The target is the archaeal small ribosomal subunit protein eS24.

Target sequence: MELEIKENNDNPLLQRKEIKLVINHENDSTPKRNQVIRDLSEQLKAKKELIIIDHLKNKYGKTETQGYAKVYSNIEALKAIETKPSMARHANLASEPKQTKKPAEEKPKEEAK

Starting nanobody, numbered sequentially along its chain: EVQLVESGGGLVQPGGSLRLSCAASGVTSDNNVMGWFRQAPGKGREFVATHLRANGYGRTNYADSVKGRFTISRDNAGNSVYLQMNSLRAEDTAVYYCLFRIFLDPGGSRYRTYWGQGTQVTVSS

The two are predicted to dock like this:
């Protein structure tokens, strides 16, 4: 997968960066949130625990996924804004075992909510 | 409708102090941000300070240029925000705008922002 950051907007009111991204995954399945978090963490040199994926949107039959992410300056800023379900979902993503990549084949798109 | 009324601007000497006030009407949400931006002539609006209320938390943040000199505060009802400006410098001269931002969804991904009309602060000898 190839992740490109289209916009990186600073939001000082909420102590976060607001990221619009595009992922090209032409020879791979639709990217998982944990894969996106890892790539963003590496590209932005940001801690994974401070990254919240708001949504990922893939069109049927396309190898391109569009996304919106929030990268907080610190954990206190994140806790002040994010809901408990959102935090729990991202904590589970950070605890996921080593990724297992399925062979490329006909795949349904994965929707993140 | 949210409406914002700013006050407290004026002319002050370097090293002096001013206290800006912004009163909001029509505020019913507990999840919002109030704060201040400023705009000097010929420049864009610059972040000054913010007071967040969300999820039972209150948080403040300041631009580096004003840390230690400016203090943002908010009344208990959350209808008014204040900016105490101390040790004022010529570079603090600007129109100061109050803002109020309400969240339209959980996690603050969408929001609506309201601006006051601005109050002039002039720091001059």
């Amino acid at each position: 997968m190839e992740l490109e950051i289209k916009e990186n907007n600073d939001n000082p009111l909420l102590q976060r960066k607001e990221i619009k991204l595009v992922i090209n995954h032409e020879n791979d399945s639709t990217p998982k949130r944990n894969q996106v978090i890892r790539d963003l963490s590496e590209q932005l040199k940001a801690k994974k625990e401070l990254i919240i994926i708001d949504h990922l949107k893939n069109k049927y039959g396309k190898t391109e996924t569009q996304g919106y992410a929030k990268v907080y300056s610190n954990i206190e800023a994140l806790k002040a804004i994010e809901t408990k379900p959102s935090m729990a979902r991202h904590a589970n993503l950070a605890s996921e075992p080593k990724q297992t990549k399925k062979p490329a084949e006909e795949k349904p798109k994965e929707e993140a909510k | 409708e949210v409406q914002l009324v700013e006050s407290g601007g004026g002319l002050v000497q370097p090293g002096g102090s001013l206290r800006l006030s912004c009163a909001a009407s029509g505020v019913t949400s507990d999840n919002n941000v109030m704060g201040w931006f400023r705009q000097a002539p010929g420049k864009g609006r610059e972040f000054v300070a913010t007071h967040l209320r969300a999820n039972g938390y209150g948080r403040t943040n300041y631009a580096d240029s004003v840390k230690g000199r400016f203090t943002i505060s908010r009344d208990n009802a959350g209808n008014s925000v204040y900016l105490q400006m101390n040790s004022l410098r010529a570079e603090d001269t600007a129109v100061y705008y109050c803002l109020f931002r309400i969240f339209l969804d959980p996690g603050g991904s969408r929001y609506r922002t309201y601006w006051g009309q601005g109050t002039q602060v002039t720091v001059s000898s």

All structures and outcomes here are computed predictions, not laboratory measurements.

## Design 1

Problem: What happens when the nanobody's CDR3 takes P106→M and G108→Y?

Solution: Predicted affinity decreases. Originally, P106 rests against target T83, and the G108 backbone hydrogen-bonds to target R16. Proline and glycine both shape loops, so either replacement might disturb CDR3, but no reliable pose emerges. The starting design remains the current lead.

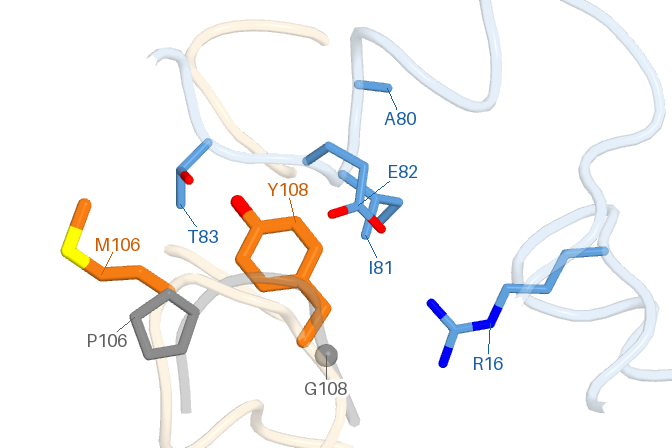
P106→M and G108→Y overlaid on the earlier pose near target R16 and T83, with old side chains gray, new ones orange and target residues blue. Only one of the repeated predictions is pictured each time, with dashes for its possible hydrogen bonds; the discussion ignores those that don't recur across predictions.

## Design 2

Problem: How does the nanobody respond to A54→I in CDR2 with G107→S in CDR3?

Solution: The pair is expected to reduce affinity and is dropped. In the current lead, binder A54 grazes target A80 and I81, while the G107 backbone hydrogen-bonds to target R16 and K70. Serine may restrict that backbone, though the new placement is uncertain.

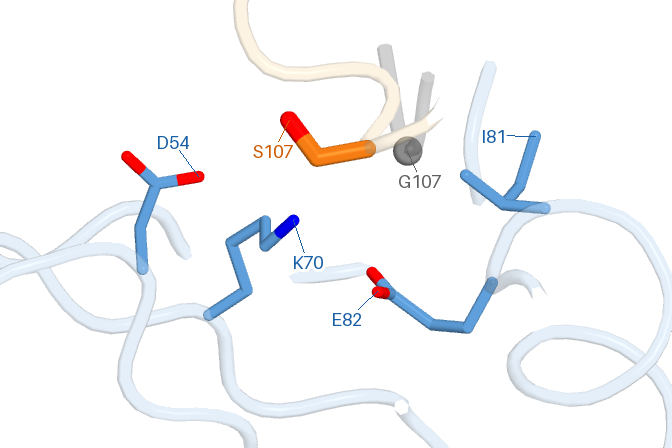
G107→S beside target D54 and K70.

## Design 3

Problem: What follows from N55→K in CDR2 and F103→P in CDR3?

Solution: The predicted effect is negative, so neither stays. Binder N55 normally hydrogen-bonds to the target backbone at A80, I81 and E82, and F103 covers target L14 and I81. Proline plausibly sacrifices that hydrophobic cover, but there is no dependable pose to check.

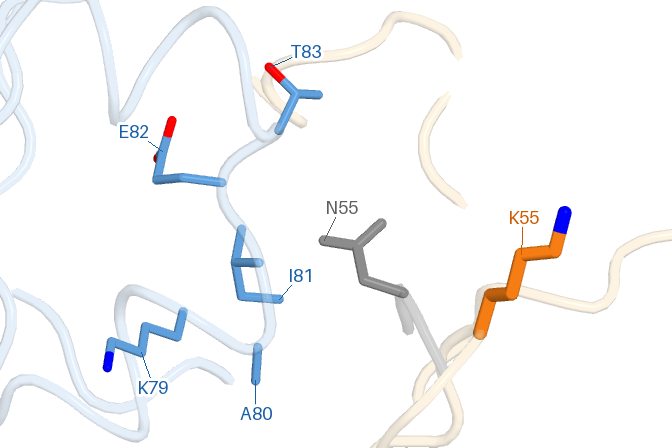
N55→K overlaid on the earlier pose near target A80, I81 and E82.

## Design 4

Problem: What do G107→I and S109→H do together in CDR3?

Solution: They lower predicted affinity and are discarded. The original S109 hydroxyl hydrogen-bonds to D54 and K70 on the target's strands, and the G107 backbone also reaches K70. Larger residues could crowd this polar patch, although their positions are unresolved.

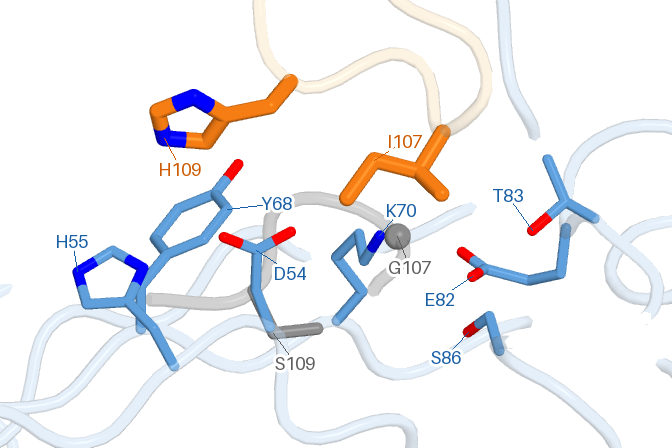
G107→I and S109→H near target D54, Y68 and K70.

## Design 5

Problem: How does N55→Y fare alone in CDR2?

Solution: It is expected to reduce affinity, leaving the current lead in place. Asparagine's compact amide bonds to the target backbone where a helix ends. Tyrosine's long, rigid ring may not reproduce that geometry; the model cannot place it with confidence.

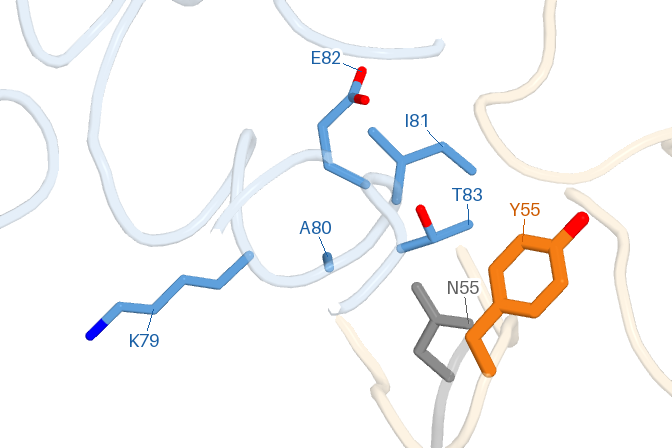
N55→Y beside target A80, I81 and E82.

## Design 6

Problem: What is the effect of P106→S alone in CDR3?

Solution: Predicted affinity is about unchanged, and proline stays. Its contact with target T83 may therefore matter little, although the serine variant yields no trustworthy pose.

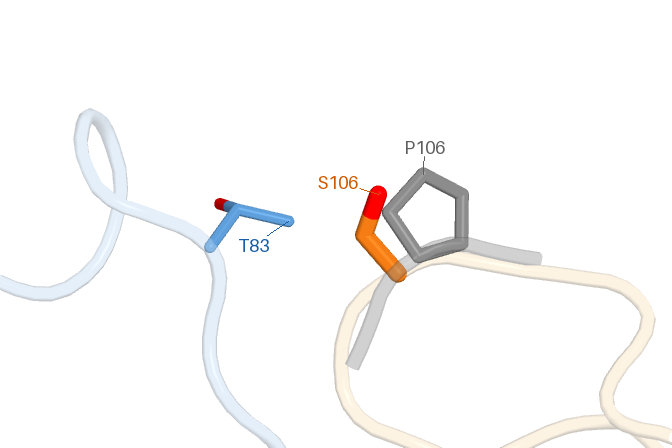
P106→S overlaid on the earlier pose beside target T83.

## Design 7

Problem: What comes of Y57→W in CDR2 with G108→L in CDR3?

Solution: Predicted affinity falls, and both are dropped. In the current lead, Y57 lies against target helix residues K79 and A80, and the G108 backbone bonds to target R16. Both replacements add bulk, but without a settled pose, crowding is only a guess.

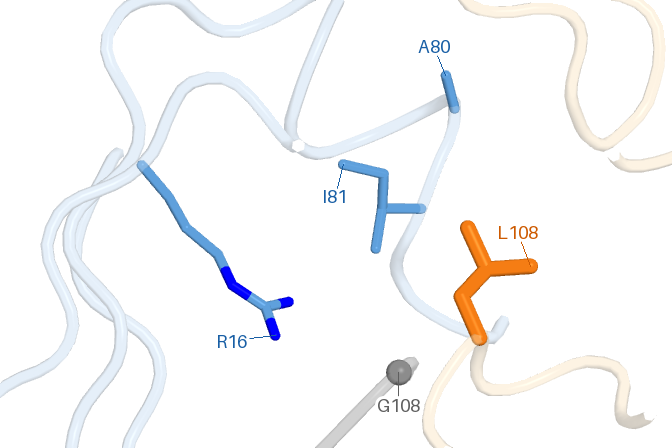
G108→L near target R16, A80 and I81.

## Design 8

Problem: How do T50→Y and R59→K play out in CDR2?

Solution: The predicted effect is negative, and the current lead stands. Binder T50 touches target L13, while R59 hydrogen-bonds to target Q15 and lies along E76, A77 and A80. Lysine keeps the charge but lacks arginine's broad bonding group, and tyrosine needs more room. The pose is too uncertain to tell which matters.

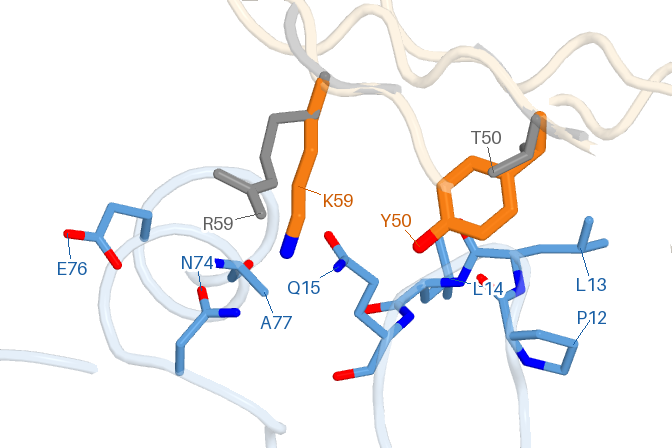
T50→Y and R59→K overlaid on the earlier pose near target L13, Q15 and E76.

## Design 9

Problem: What does R101→L do in CDR3?

Solution: Predicted affinity increases greatly, and this design becomes the current lead. Arginine contacts only target L13, whereas leucine packs against both L13 and L14. A nonpolar side chain probably suits this greasy loop better than a charged one.

Binder Y111 also settles against target L14 and E18. The gain comes even though binder N55 loses its backbone bond to target E82 and binder D105 approaches the similarly charged target D54.

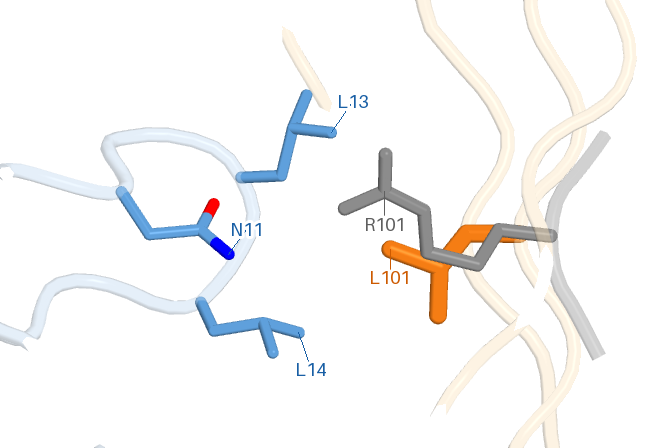
R101→L beside target N11, L13 and L14.

## Design 10

Problem: With L101 in place, what do F103→W and S109→D do in CDR3?

Solution: The predicted effect is strongly negative, so both are discarded. Tryptophan keeps phenylalanine's contact with target L14 but loses I81. Aspartate trades serine's hydrogen bonds for a salt bridge to target K70, while sitting near the negative target D54, where repulsion may offset the benefit. Binder L101 also loses target L14, and Y111 loses a hydrogen bond to target E18.

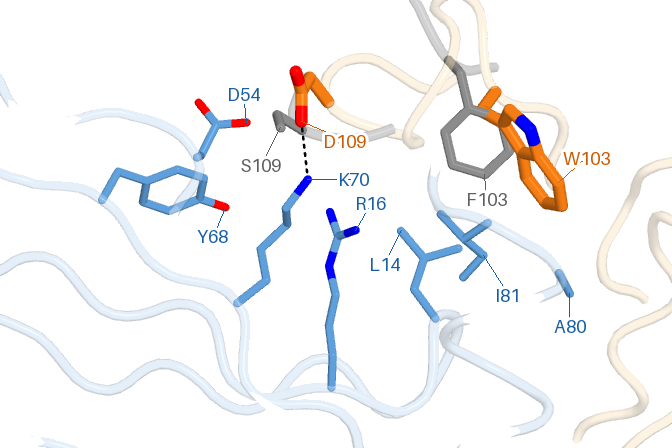
F103→W and S109→D near target L14, I81, D54 and K70.

## Design 11

Problem: What results from V33→K in CDR1?

Solution: This replacement is expected to reduce affinity and is not kept. Valine only brushes target L13 and L14; lysine hydrogen-bonds to the L13 backbone and packs against L14. The added contacts do not explain the loss, though placing a charge beside these leucines may be costly.

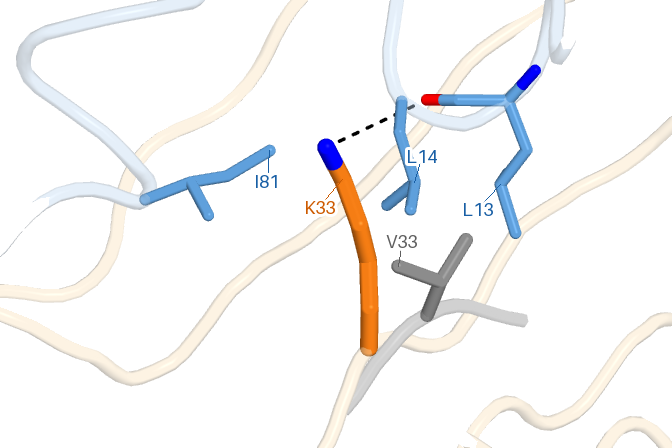
V33→K beside target L13 and L14.

## Design 12

Problem: How does Y57→F in CDR2 combine with F103→K in CDR3?

Solution: Predicted affinity drops sharply, and the current lead holds. The first replacement removes a hydroxyl from the ring beside target K79 and A80. The second puts a charge where phenylalanine spans target L14 and I81. That seems the likelier cause, but the two are not separated and no credible pose emerges.

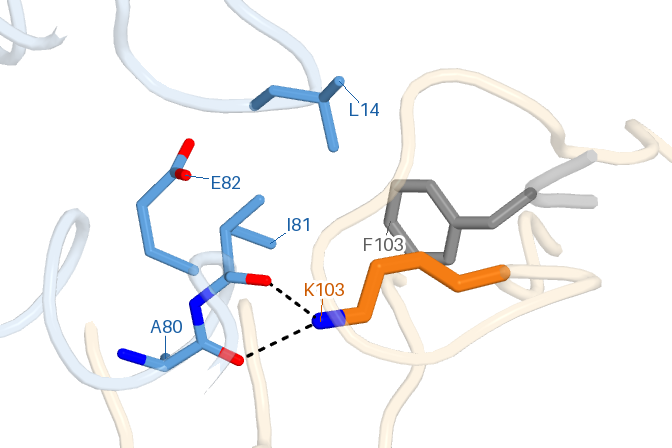
F103→K near target L14 and I81.

## Design 13

Problem: What does N55→H do in CDR2?

Solution: The predicted effect is roughly neutral, so asparagine stays. In the current lead it bonds to the backbone of target A80; histidine instead bonds to the backbone of target I81 and packs against that residue. One backbone bond apparently substitutes for another.

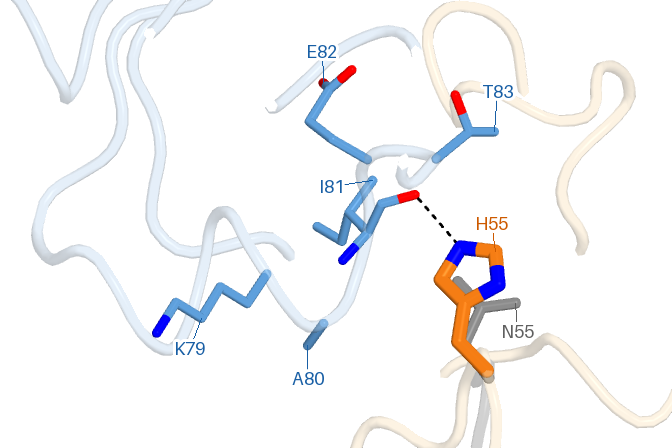
N55→H beside target A80 and I81.

## Design 14

Problem: What happens with S109→N and Y111→R in CDR3?

Solution: The pair is expected to reduce affinity greatly and is dropped. Asparagine preserves serine's bonds to target D54 and K70. Tyrosine hydrogen-bonds to target N11 and E18; arginine keeps its L14 contact and forms a salt bridge with E18, but loses the N11 bond and approaches the positive target R16. That repulsion may contribute, as may the loss of binder L101's contact with L14 and G107's bond to K70.

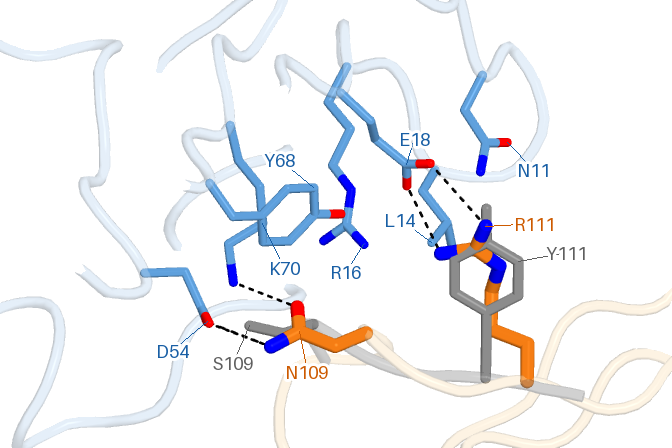
S109→N and Y111→R near target N11, R16, E18 and K70.

## Design 15

Problem: What follows from Y57→D in CDR2 and G108→E in CDR3?

Solution: Predicted affinity decreases, and neither is retained. Aspartate makes no lasting contact where tyrosine meets target K79 and A80. Glutamate keeps glycine's backbone bond to target R16 and adds packing on I81. Losing the ring or placing a charge against isoleucine could outweigh the new contacts that binder V33 and T50 make with the target.

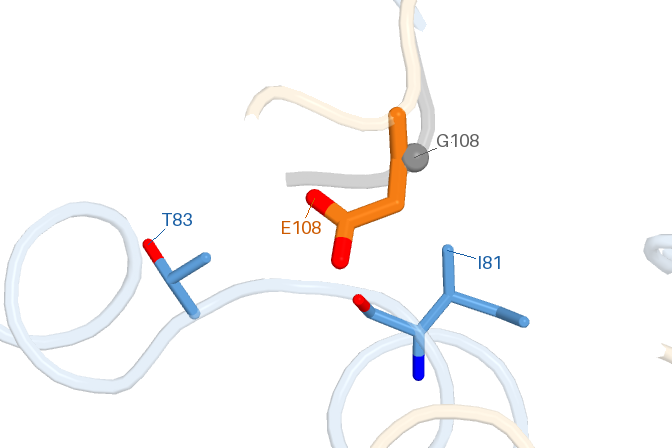
G108→E near target I81 and T83.

## Design 16

Problem: How do A54→M and N55→R fare together in CDR2?

Solution: The predicted effect is positive, and both are kept. Binder A54 scarcely reaches target A80, whereas methionine packs against target I81. Arginine exchanges asparagine's backbone bond to target A80 for bonds to I81 and E82, and rests against T83. Helix ends like this expose carbonyls that may suit a positive hydrogen-bond donor. Binder D105 also no longer sits close to target D54. Neither replacement can be credited alone.

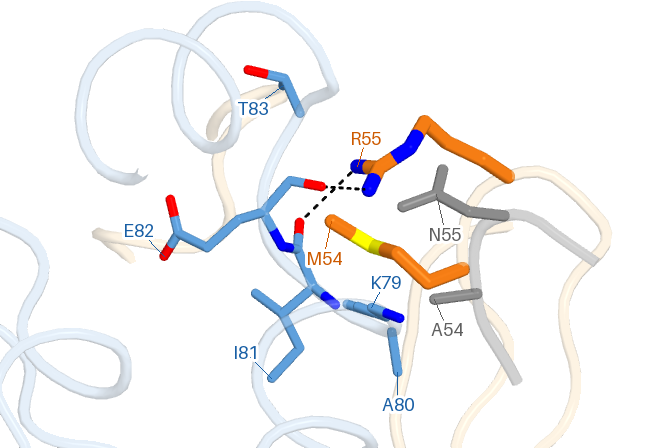
A54→M and N55→R beside target I81, E82 and T83.

## What the target favors

Design 16 is the best overall. It carries A54→M, N55→R and R101→L, with a confidently modelled interface and much higher predicted affinity than the start.

Final sequence: EVQLVESGGGLVQPGGSLRLSCAASGVTSDNNVMGWFRQAPGKGREFVATHLRMRGYGRTNYADSVKGRFTISRDNAGNSVYLQMNSLRAEDTAVYYCLFLIFLDPGGSRYRTYWGQGTQVTVSS

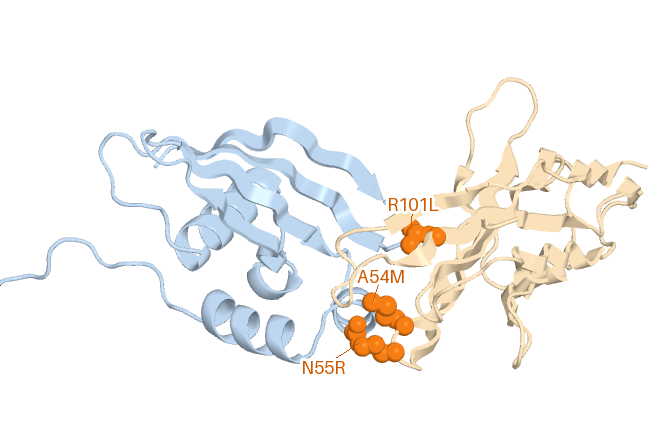
The final complex, with the target pale blue, the binder pale orange and side chains that differ from the start as orange spheres.

The predictions favor hydrophobic cover for target L13 and L14, supplied by binder F37, L99, L101 and F103. Leucine at binder position 101 is the clearest single gain. Along the target helix, they favor nonpolar packing on I81 from binder M54 and F103, combined with R55 bonding to the backbone at the helix end. Binder R59 holds on to target Q15.

Against the target's strands, the favored binder keeps G107 and G108 for backbone bonds, a small neutral S109 between target D54 and K70, and Y111 reaching target N11 and E18. Replacements at these positions appear only in pairs, so their individual importance is inferred.

The predictions discourage tyrosine at binder position 55, charges beside the target's leucines, and salt bridges that also bring like charges together.